The target was UPF0235 protein E6H02_09830, from the Terrabacteria group.

Target sequence: MKLLTGRMRVSVHVTPRARRAGIDRVEHNRFRVAVTAPPREGLANKAVVELLAEYFHVPRSRVRIIRGQAGRRKIVEISE

Starting antibody Fv, with the heavy chain (HC) and light chain (LC) each numbered sequentially: VH: QVQLQQSGAEVMKPGASVKISCKGTGYFSLFLPMEWVKQRPGHGLERIGEIIPAFGRTNYNEKFRGKATFTADKSSKTAYMQLSSLTSEDSAVYYCARDGVRLIALAYWGQGTSVTVSS VL: DVLMTQTPLSLPVSLGDQASISCRSSQSLLGFFDKDQLEWYLQKPGQSPKLLIYKASNRASGVPDRFSGSGSGTDFTLKISRVEAEDLGVYYCFQSKTDQPTFGGGTKLEIK

Predicted starting complex, target first:
Amino acid sequence: MKLLTGRMRVSVHVTPRARRAGIDRVEHNRFRVAVTAPPREGLANKAVVELLAEYFHVPRSRVRIIRGQAGRRKIVEISE
Amino acid sequence: QVQLQQSGAEVMKPGASVKISCKGTGYFSLFLPMEWVKQRPGHGLERIGEIIPAFGRTNYNEKFRGKATFTADKSSKTAYMQLSSLTSEDSAVYYCARDGVRLIALAYWGQGTSVTVSS
Amino acid sequence: DVLMTQTPLSLPVSLGDQASISCRSSQSLLGFFDKDQLEWYLQKPGQSPKLLIYKASNRASGVPDRFSGSGSGTDFTLKISRVEAEDLGVYYCFQSKTDQPTFGGGTKLEIK
């Protein structure tokens, strides 16, 4: 049981404009995420947040990109 | 959990149109495609096509182009399929289905909507 | 389009038998993340299809370990080690590699 912060930071490598969306957990804190959204107007970032929220069974508000918002390599924080 | 709830059975006349709904509940992502599948009595499964609700992108099996039209309402997490110019060959059970985010496979299926076209 | 050919079309068994169902695709299904994009679904009488196997060999949550998938590329097999009454129905393979995913024609598993 973990009561320290209720937060977890994961690294994410994003592939935009993929034919199919999906999440592959490579290591405990490292993910590959494919999204069908184009990399414009924050659509790819929004897709990444929504897919991770579904993956972790949390509301979208608990998933935030904290680093790498413009790049394909991102740090994402998930909070309880 | 993610669940898909479809609208009820329809009995229709030839030439009419029908619109079937599929509502997603739970932590349901709009960025995964919603698939539509047809099954005539005594026949196998046949993919009609898909829509990605977040931006309305559709991909139809060419056999169904002009027959089926997909739309979605993002605020209600509901996908729709309209079938036009109904004939007896459109009498079938229609399923919606969606990929699981972990599985990249049709992990979630609606209960099916029966459409009967009677002359 | 990718053609998906299932054999046999009908598979009569006695309860407790091993069953084996073949699915062949007209082109390789090796795709995203270097995984075969091949799935198996079971449709029991009067029910919606249910996912059994994804990425050729991975069991979906809640699927008993008597079900196993194998194969790669164009040739795939679903095996049921000891058929139970609840396993009866129609089995479909499905390719999700291309932008026009397709089902196989189905294999009906039924009692002799």
């Amino acid at each position: 049981m973990k009561l320290l912060t209720g937060r977890m930071r994961v690294s994410v490598h994003v592939t935009p404009r993929a034919r199919r969306a999906g999440i592959d957990r490579v290591e405990h804190n490292r993910f590959r995420v494919a999204v069908t959204a184009p990399p414009r107007e924050g659509l790819a970032n929004k897709a990444v947040v929504e897919l991770l929220a579904e993956y972790f069974h949390v509301p979208r508000s608990r998933v935030r990109i904290i680093r790498g918002q413009a790049g394909r390599r991102k740090i994402v924080e998930i909070s309880e | 959990q993610v669940q898909l709830q479809q609208s009820g059975a329809e009995v229709m006349k030839p030439g009419a149109s029908v619109k079937i709904s599929c509502k997603g509940t739970g932590y349901f992502s709009l960025f995964l495609p919603m698939e539509w599948v047809k099954q005539r009595p005594g026949h196998g499964l046949e993919r009609i096509g898909e829509i990605i609700p977040a931006f309305g992108r559709t991909n139809y099996n060419e056999k169904f182009r002009g027959k089926a039209t997909f739309t979605a309402d993002k605020s209600s997490k509901t996908a729709y399929m309209q079938l036009s110019s109904l004939t007896s060959e459109d009498s079938a059970v229609y399923y919606c289905a969606r990929d699981g985010v972990r599985l990249i496979a049709l992990a979630y299926w609606g209960q099916g909507t029966s459409v009967t076209v009677s002359s | 389009d990718v053609l998906m050919t299932q054999t046999p079309l009908s598979l009569p068994v006695s309860l407790g038998d091993q069953a084996s169902i073949s699915c062949r695709s007209s082109q390789s299904l090796l795709g995203f993340f270097d995984k075969d994009q091949l799935e198996w679904y079971l449709q029991k009488p009067g029910q919606s299809p249910k996912l059994l196997i994804y990425k050729a060999s991975n069991r979906a949550s809640g699927v008993p370990d008597r079900f196993s998938g194998s194969g790669s590329g164009t040739d795939f097999t679903l095996k049921i080690s000891r058929v139970e009454a609840e396993d009866l129905g129609v089995y479909y393979c499905f390719q999700s590699k291309t932008d026009q995913p397709t089902f196989g024609g189905g294999t009906k598993l039924e009692i002799k």

Every structure and effect described here came from computational prediction, and none was measured.

The first variant, with HC phenylalanine 31 to leucine and HC arginine 98 to tyrosine, was predicted to be a far weaker hit than the starting design. HC Phe31 had rested against the target's helical Lys46, Ala47 and Glu50, and HC Arg98 had formed a salt bridge with target Glu54. The variant could not be placed reliably, so losing the ring, the charge or both may have been responsible.

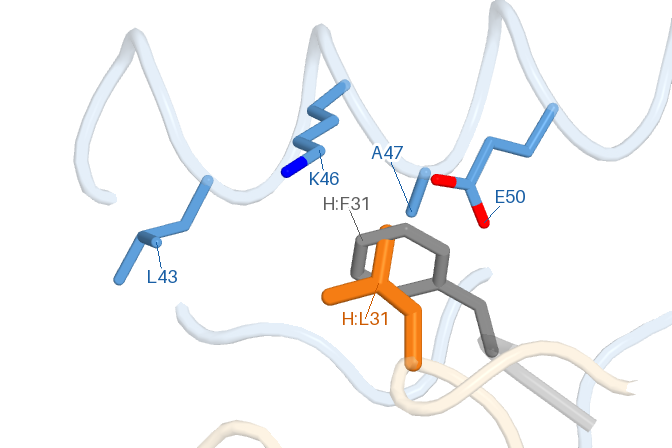
HC phenylalanine 31 to leucine, with the old side chain gray, the new one orange, and target Leu43, Lys46, Ala47 and Glu50 blue. In every panel, a dashed line is a polar contact in that particular model; the description keeps to bonds found in a majority of the models.

With HC serine 29 to valine and HC isoleucine 104 to methionine, predicted binding improved, and this became the current lead. HC Val29 traded a backbone hydrogen bond to target Glu54 for packing. HC Ile104 had only grazed target Arg20, whereas methionine made a backbone hydrogen bond to it and lay against target Gly22, perhaps because an unbranched chain fitted better. HC Glu35 also gained a salt bridge to target Arg19.

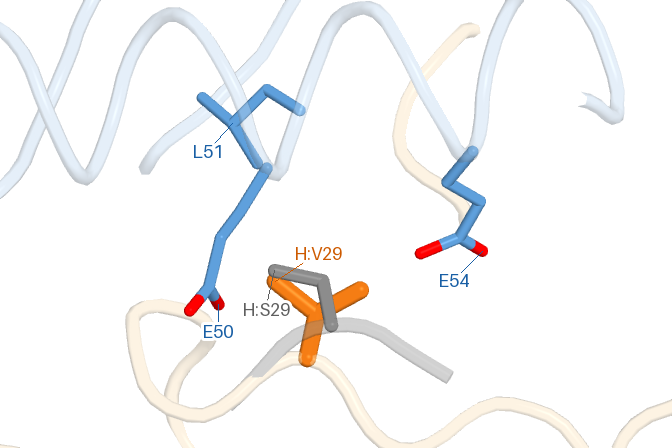
HC serine 29 to valine, beside target Glu50, Leu51 and Glu54.

Combining HC phenylalanine 31 to serine, HC arginine 98 to glutamine and LC phenylalanine 33 to isoleucine gave a far worse prediction than the current lead. No dependable complex emerged. Besides the HC ring and charge, this removed an LC ring that had covered target Ile23, Asp24, Arg32 and Val33, all in strands.

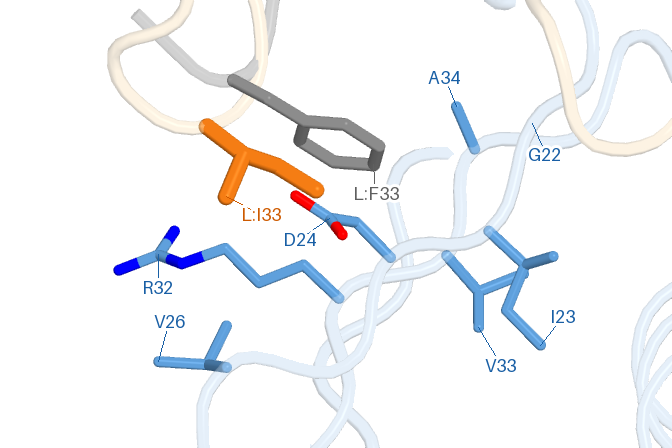
LC phenylalanine 33 to isoleucine, near target Ile23, Asp24, Arg32 and Val33.

The binder with HC isoleucine 52 to leucine and HC valine 101 to leucine was modelled as a much weaker hit. HC Ile52 had touched target Thr36, while HC Val101 had paired backbones with target Ile23 and nestled against target Leu51 and Glu54. The new arrangement was uncertain, but both mutations removed beta branching, suggesting that shape mattered at one site or both.

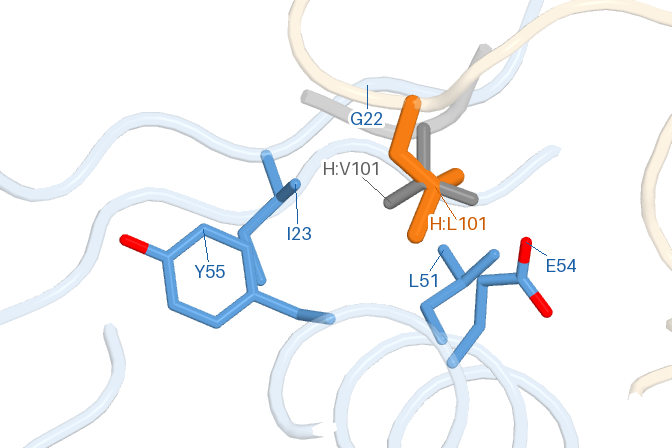
HC valine 101 to leucine, among target Ile23, Leu51, Glu54 and Tyr55.

With HC glutamate 35 to asparagine, HC arginine 98 to tryptophan and LC phenylalanine 33 to tyrosine, predicted binding weakened sharply. The HC mutations removed the charges paired with target Arg19 and Glu54, and the LC mutation added a hydroxyl near the target strands. Without a trustworthy structure, the cause stayed open.

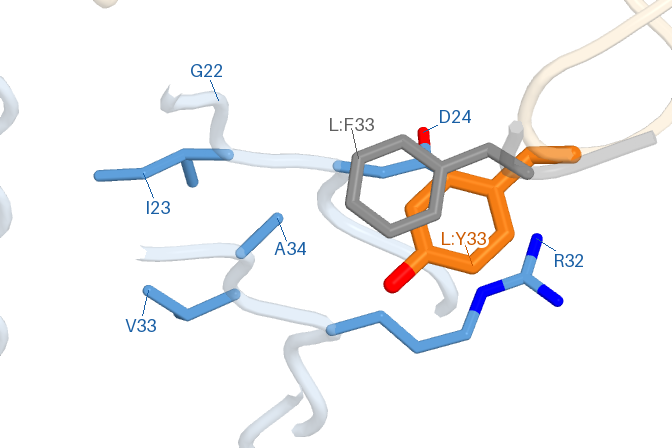
LC phenylalanine 33 to tyrosine, near target Ile23, Asp24 and Arg32.

HC alanine 107 to leucine plus LC phenylalanine 32 to isoleucine was computed as about equivalent to the current lead, which was kept. Neither residue at HC 107 held a steady target contact. LC Phe32 had leaned on target Thr15 and Ala34, while isoleucine only brushed target Ala18 and Ala34, so that ring seemed dispensable.

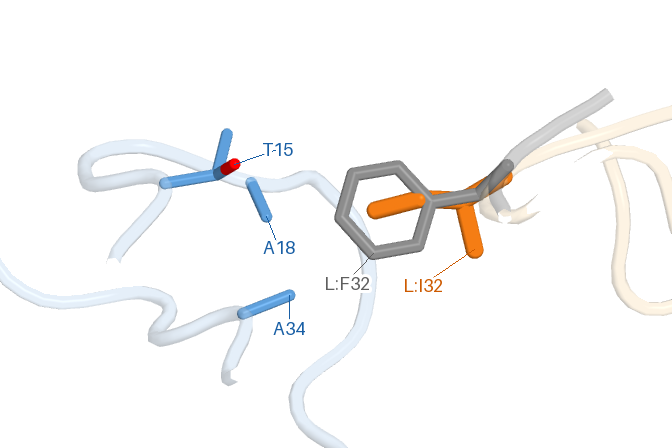
LC phenylalanine 32 to isoleucine, with target Thr15, Ala18 and Ala34.

The variant with HC methionine 104 to tyrosine and LC proline 101 to glutamine was a far weaker predicted hit. HC Met104 had sat against target Arg20 and Gly22, and LC Pro101 against target Arg19. A bulky ring or the loss of proline's rigidity may have spoiled the fit around this target loop, though no reliable structure was available to show it.

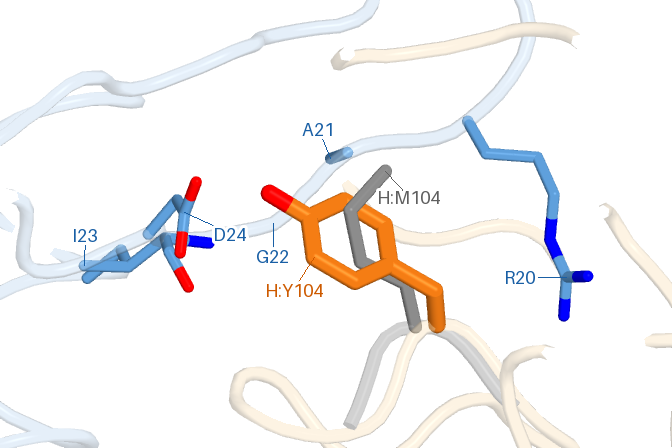
HC methionine 104 to tyrosine, alongside target Arg20 through Asp24.

With HC tyrosine 27 to asparagine, HC leucine 106 to methionine and LC phenylalanine 33 to tyrosine, modelled binding weakened. The smaller HC Asn27 let go of target Ala53 and Glu54, while HC 106 still only skimmed target Arg20. LC Tyr33 stayed on target Asp24 and Arg32 but lost its backbone hydrogen bond to the latter and its contact with target Ile23 and Val33. Reduced packing on either chain could have explained the drop.

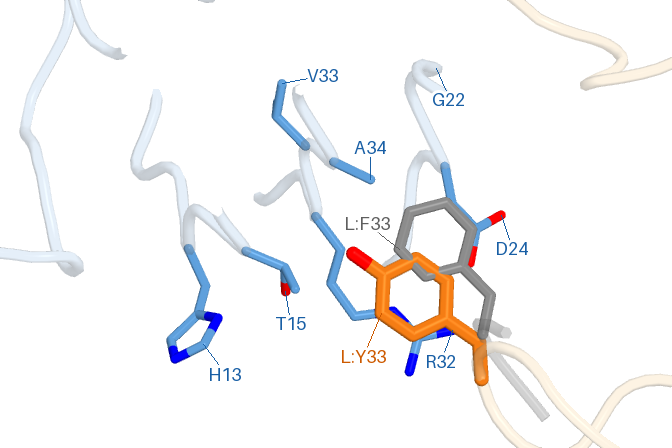
LC phenylalanine 33 to tyrosine, with target Asp24, Arg32, Val33 and Ala34.

LC serine 96 to aspartate together with LC aspartate 99 to asparagine came out worse in prediction than the current lead. LC Ser96 had hydrogen bonded to target Arg19 and Arg20, and aspartate formed salt bridges with both, while LC Asn99 drew closer to target Arg19. However, HC Glu35 lost its bridge to that arginine and HC Leu32 left target Ala21. The new acid may have merely rearranged existing pairings.

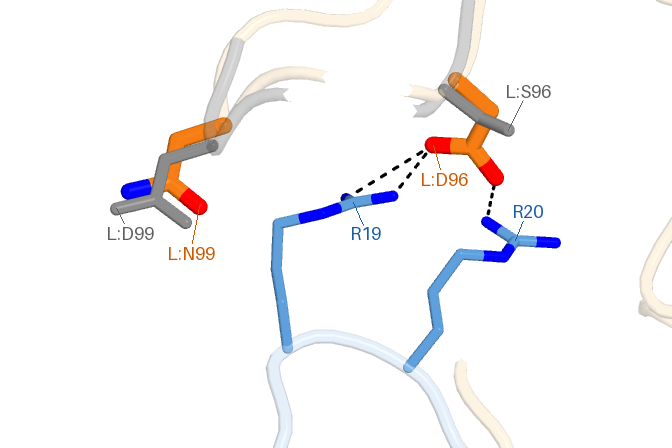
LC serine 96 to aspartate and LC aspartate 99 to asparagine, beside target Arg19 and Arg20.

The binder with HC proline 33 to glutamate alone was a weaker predicted hit. Proline had lightly touched target Arg19 and Ala21, whereas glutamate reached target Arg20 and hydrogen bonded to the backbone of target Ala21. Meanwhile HC Phe31 lost a backbone hydrogen bond to target Thr36, and HC Glu35 its salt bridge, suggesting that the long, charged side chain unsettled its neighbours.

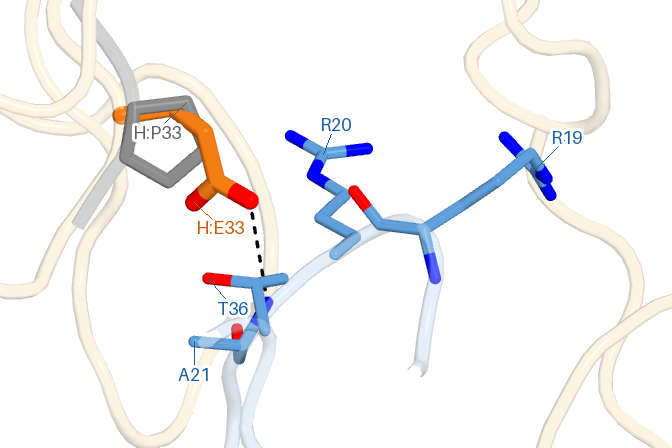
HC proline 33 to glutamate, near target Arg19, Arg20, Ala21 and Thr36.

With HC valine 29 to serine, HC phenylalanine 55 to leucine and HC alanine 107 to leucine, predicted binding improved, and all three were carried forward. The restored HC Ser29 hydrogen bonded to target Glu50 and, through its backbone, to target Glu54, a sensible match for an acidic helix face. HC Leu55 kept target Thr36 and Ala37 but left Pro38, and HC Leu107 made no steady contact. HC Tyr27 shifted onto target His57, Val58 and Pro59. The HC Glu35 bridge vanished here too, so it was apparently not essential.

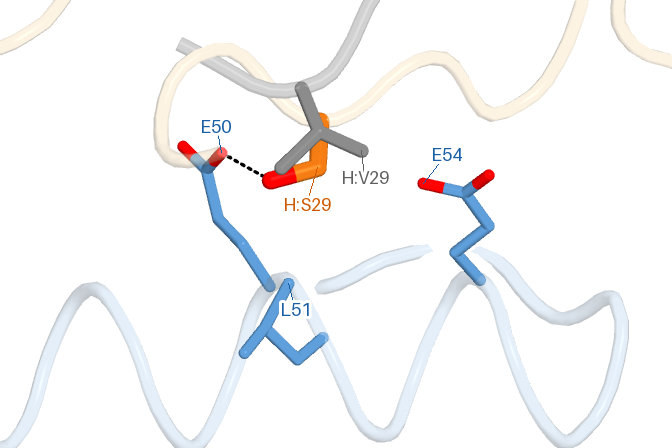
HC valine 29 to serine, beside target Glu50, Leu51 and Glu54.

Pairing HC phenylalanine 28 to tryptophan with HC isoleucine 52 to phenylalanine gave a far worse computed result than the current lead. HC Phe28 had grazed target Glu54, and HC Ile52 had met target Thr36. Both replacements were larger, so crowding was plausible, but the complex was too uncertain to confirm it.

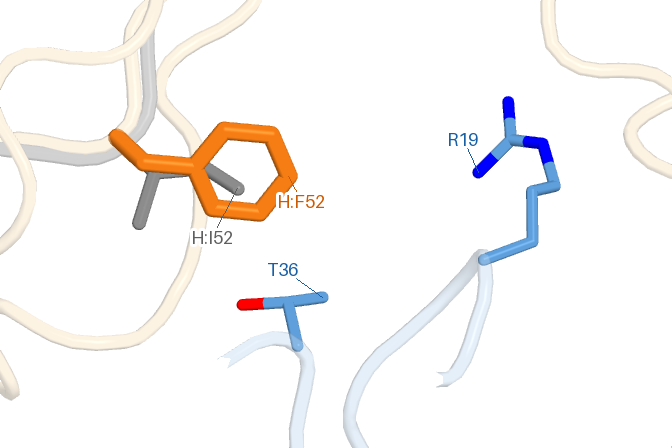
HC isoleucine 52 to phenylalanine, near target Arg19 and Thr36.

The variant with HC phenylalanine 31 to tyrosine, HC tyrosine 108 to arginine and LC phenylalanine 32 to tyrosine was modelled as a weaker hit. HC Tyr31 stayed on the helix but lost target Ala37, and HC Arg108 gave up a faint contact with target Glu54. LC Tyr32 moved from target Ala34 to target Ala18, Arg19 and Arg20, hydrogen bonding to that loop's backbone. The contacts did not single out a culprit.

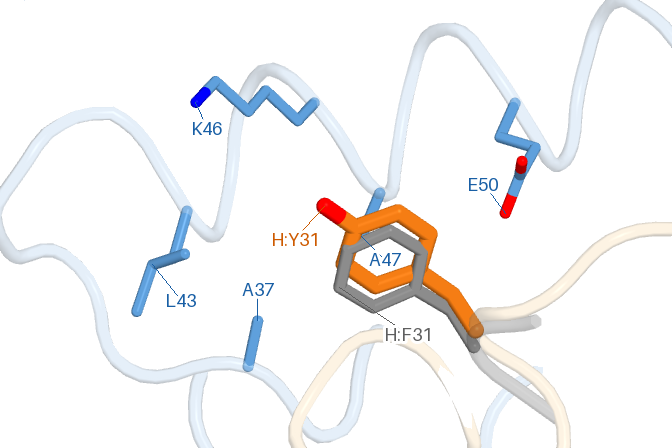
HC phenylalanine 31 to tyrosine, with target Ala37, Lys46, Ala47 and Glu50.

With HC proline 33 to alanine, predicted binding improved, giving a new lead. Neither residue steadily touched the target, so the effect was probably indirect, perhaps through a less constrained backbone. LC Lys97 and Thr98 gained backbone hydrogen bonds to target Arg19, and LC Asp99 settled against it, although HC Leu32 lost target Leu51.

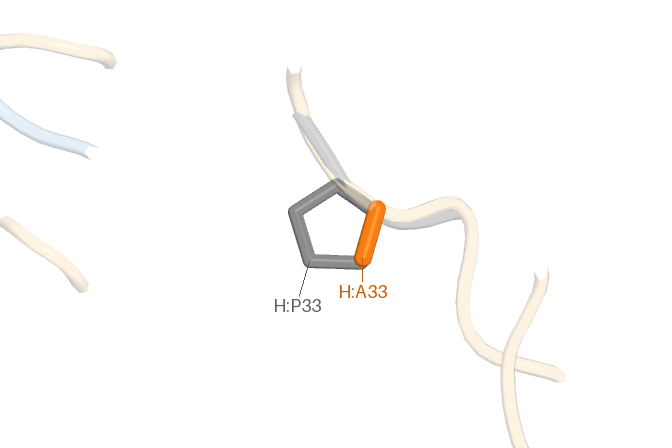
HC proline 33 to alanine, with no target residue close enough to draw.

HC leucine 30 to proline, HC arginine 98 to isoleucine and LC lysine 97 to histidine together were predicted to do worse than the current lead. HC 30 lost its backbone hydrogen bond to target Glu50, consistent with proline lacking an amide hydrogen. HC Ile98 could not keep the salt bridge to target Glu54, and LC His97 lost the backbone bond to target Arg19. Any of these could have contributed.

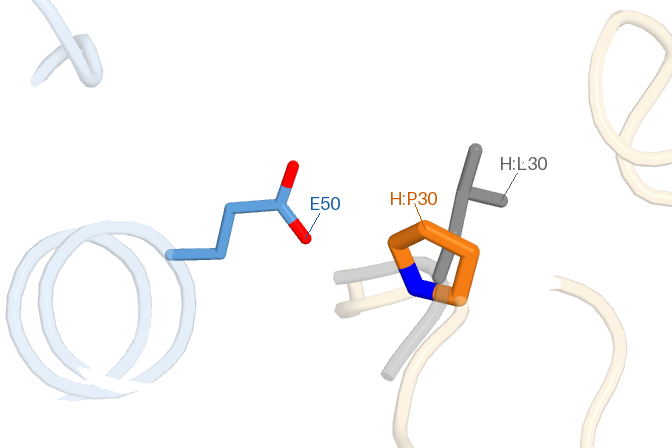
HC leucine 30 to proline, beside target Glu50.

The binder with HC phenylalanine 28 to threonine and HC glycine 100 to asparagine was a stronger predicted hit and became the current lead. Local contacts did not explain this, since HC 28 still just brushed target Glu54 and HC 100 still had no steady partner. The binder's loops may have settled differently, as HC Leu32 regained target Leu51 and HC Val101 reached target Gly22.

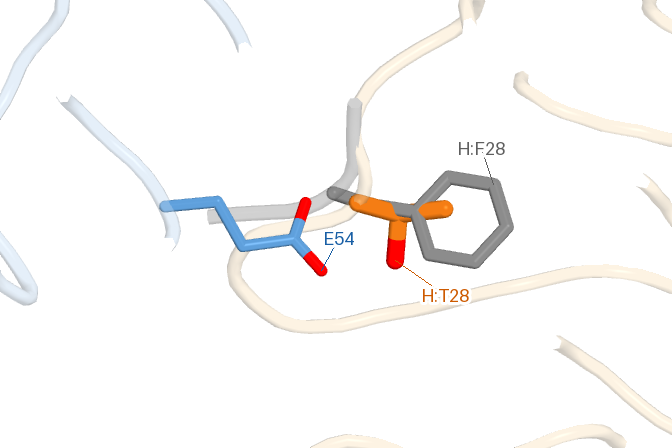
HC phenylalanine 28 to threonine, near target Glu54.

With HC methionine 104 to arginine and LC aspartate 99 to lysine, computed binding weakened. HC Arg104 still met target Arg20 and Gly22, and LC Lys99 still met target Arg19, but both brought positive charge to an already basic loop, a likely penalty. LC Phe33 also slipped off target Gly22 and Ile23, while LC Lys55 gained a salt bridge to target Asp24.

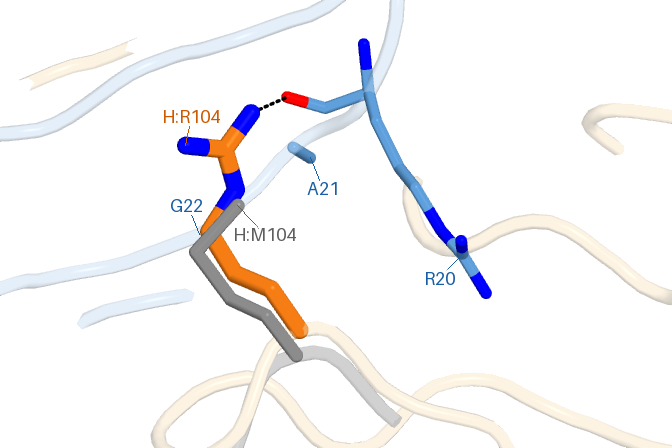
HC methionine 104 to arginine, alongside target Arg20, Ala21 and Gly22.

HC aspartate 99 to methionine plus LC phenylalanine 32 to isoleucine was roughly equivalent to the current lead in prediction and was not adopted. HC Met99 replaced a salt bridge to target Arg20 with packing, while HC Glu35 took over the charge pairing, possibly compensating. LC Ile32 again swapped the ring's contact with target Thr15 and Ala34 for glancing ones with target Ala18 and Ala34.

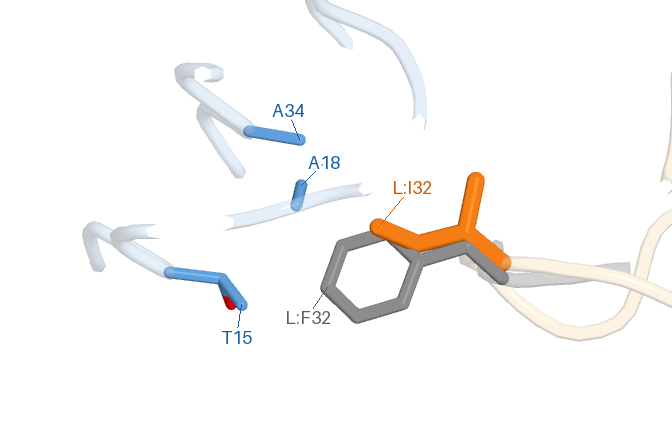
LC phenylalanine 32 to isoleucine, near target Thr15, Ala18 and Ala34.

The best design overall carried six HC mutations: phenylalanine 28 to threonine, proline 33 to alanine, phenylalanine 55 to leucine, glycine 100 to asparagine, isoleucine 104 to methionine and alanine 107 to leucine. It was predicted to bind far better than the start, with a confidently modelled interface.

Its sequence was: VH: QVQLQQSGAEVMKPGASVKISCKGTGYTSLFLAMEWVKQRPGHGLERIGEIIPALGRTNYNEKFRGKATFTADKSSKTAYMQLSSLTSEDSAVYYCARDNVRLMALLYWGQGTSVTVSS VL: DVLMTQTPLSLPVSLGDQASISCRSSQSLLGFFDKDQLEWYLQKPGQSPKLLIYKASNRASGVPDRFSGSGSGTDFTLKISRVEAEDLGVYYCFQSKTDQPTFGGGTKLEIK

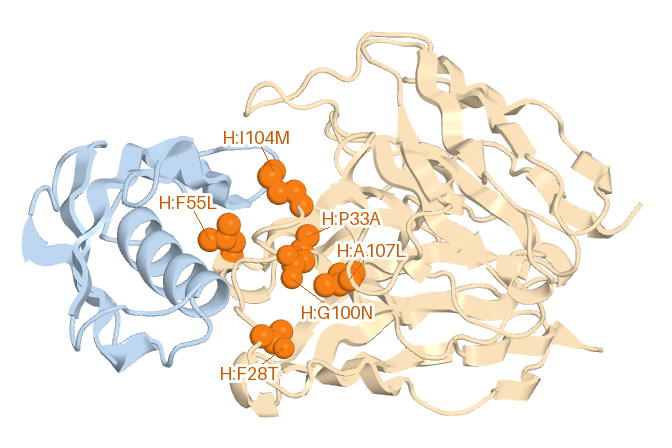
The whole final complex, with the target pale blue, the binder pale orange and the side chains that differ from the start as orange spheres.

Overall, the predictions favored a binder that held the target's helix, strands and arginine loop together. On the helix, that meant phenylalanine at HC 31 against target Lys46, Ala47 and Glu50, a small hydroxyl at HC 29 by the glutamates, and aliphatic HC Leu32 and Val101 against target Leu51, with the valine also pairing backbones with target Ile23. LC Phe33 covered the strands, and LC Asp34 paired with target Arg32. Aliphatic HC Ile52 and Leu55 met target Thr36. Around target Arg19 and Arg20, the favored arrangement used hydrogen bonds from LC Ser96, LC Thr98 and HC Arg57, a flexible, neutral HC Met104, and an acid such as HC Asp99. Alanine at HC 33 was the only improvement isolated to one mutation.

The predictions disfavored glutamate at HC 33 and, always in combination with other mutations, added positive charge by the arginine loop, aspartate at LC 96, proline at HC 30, and replacements of HC Phe31, Ile52, Arg98 or Val101, or of LC Phe33. Additional salt bridges did not ensure a better prediction, and preserving the existing packing and backbone hydrogen bonds appeared to be the safer course.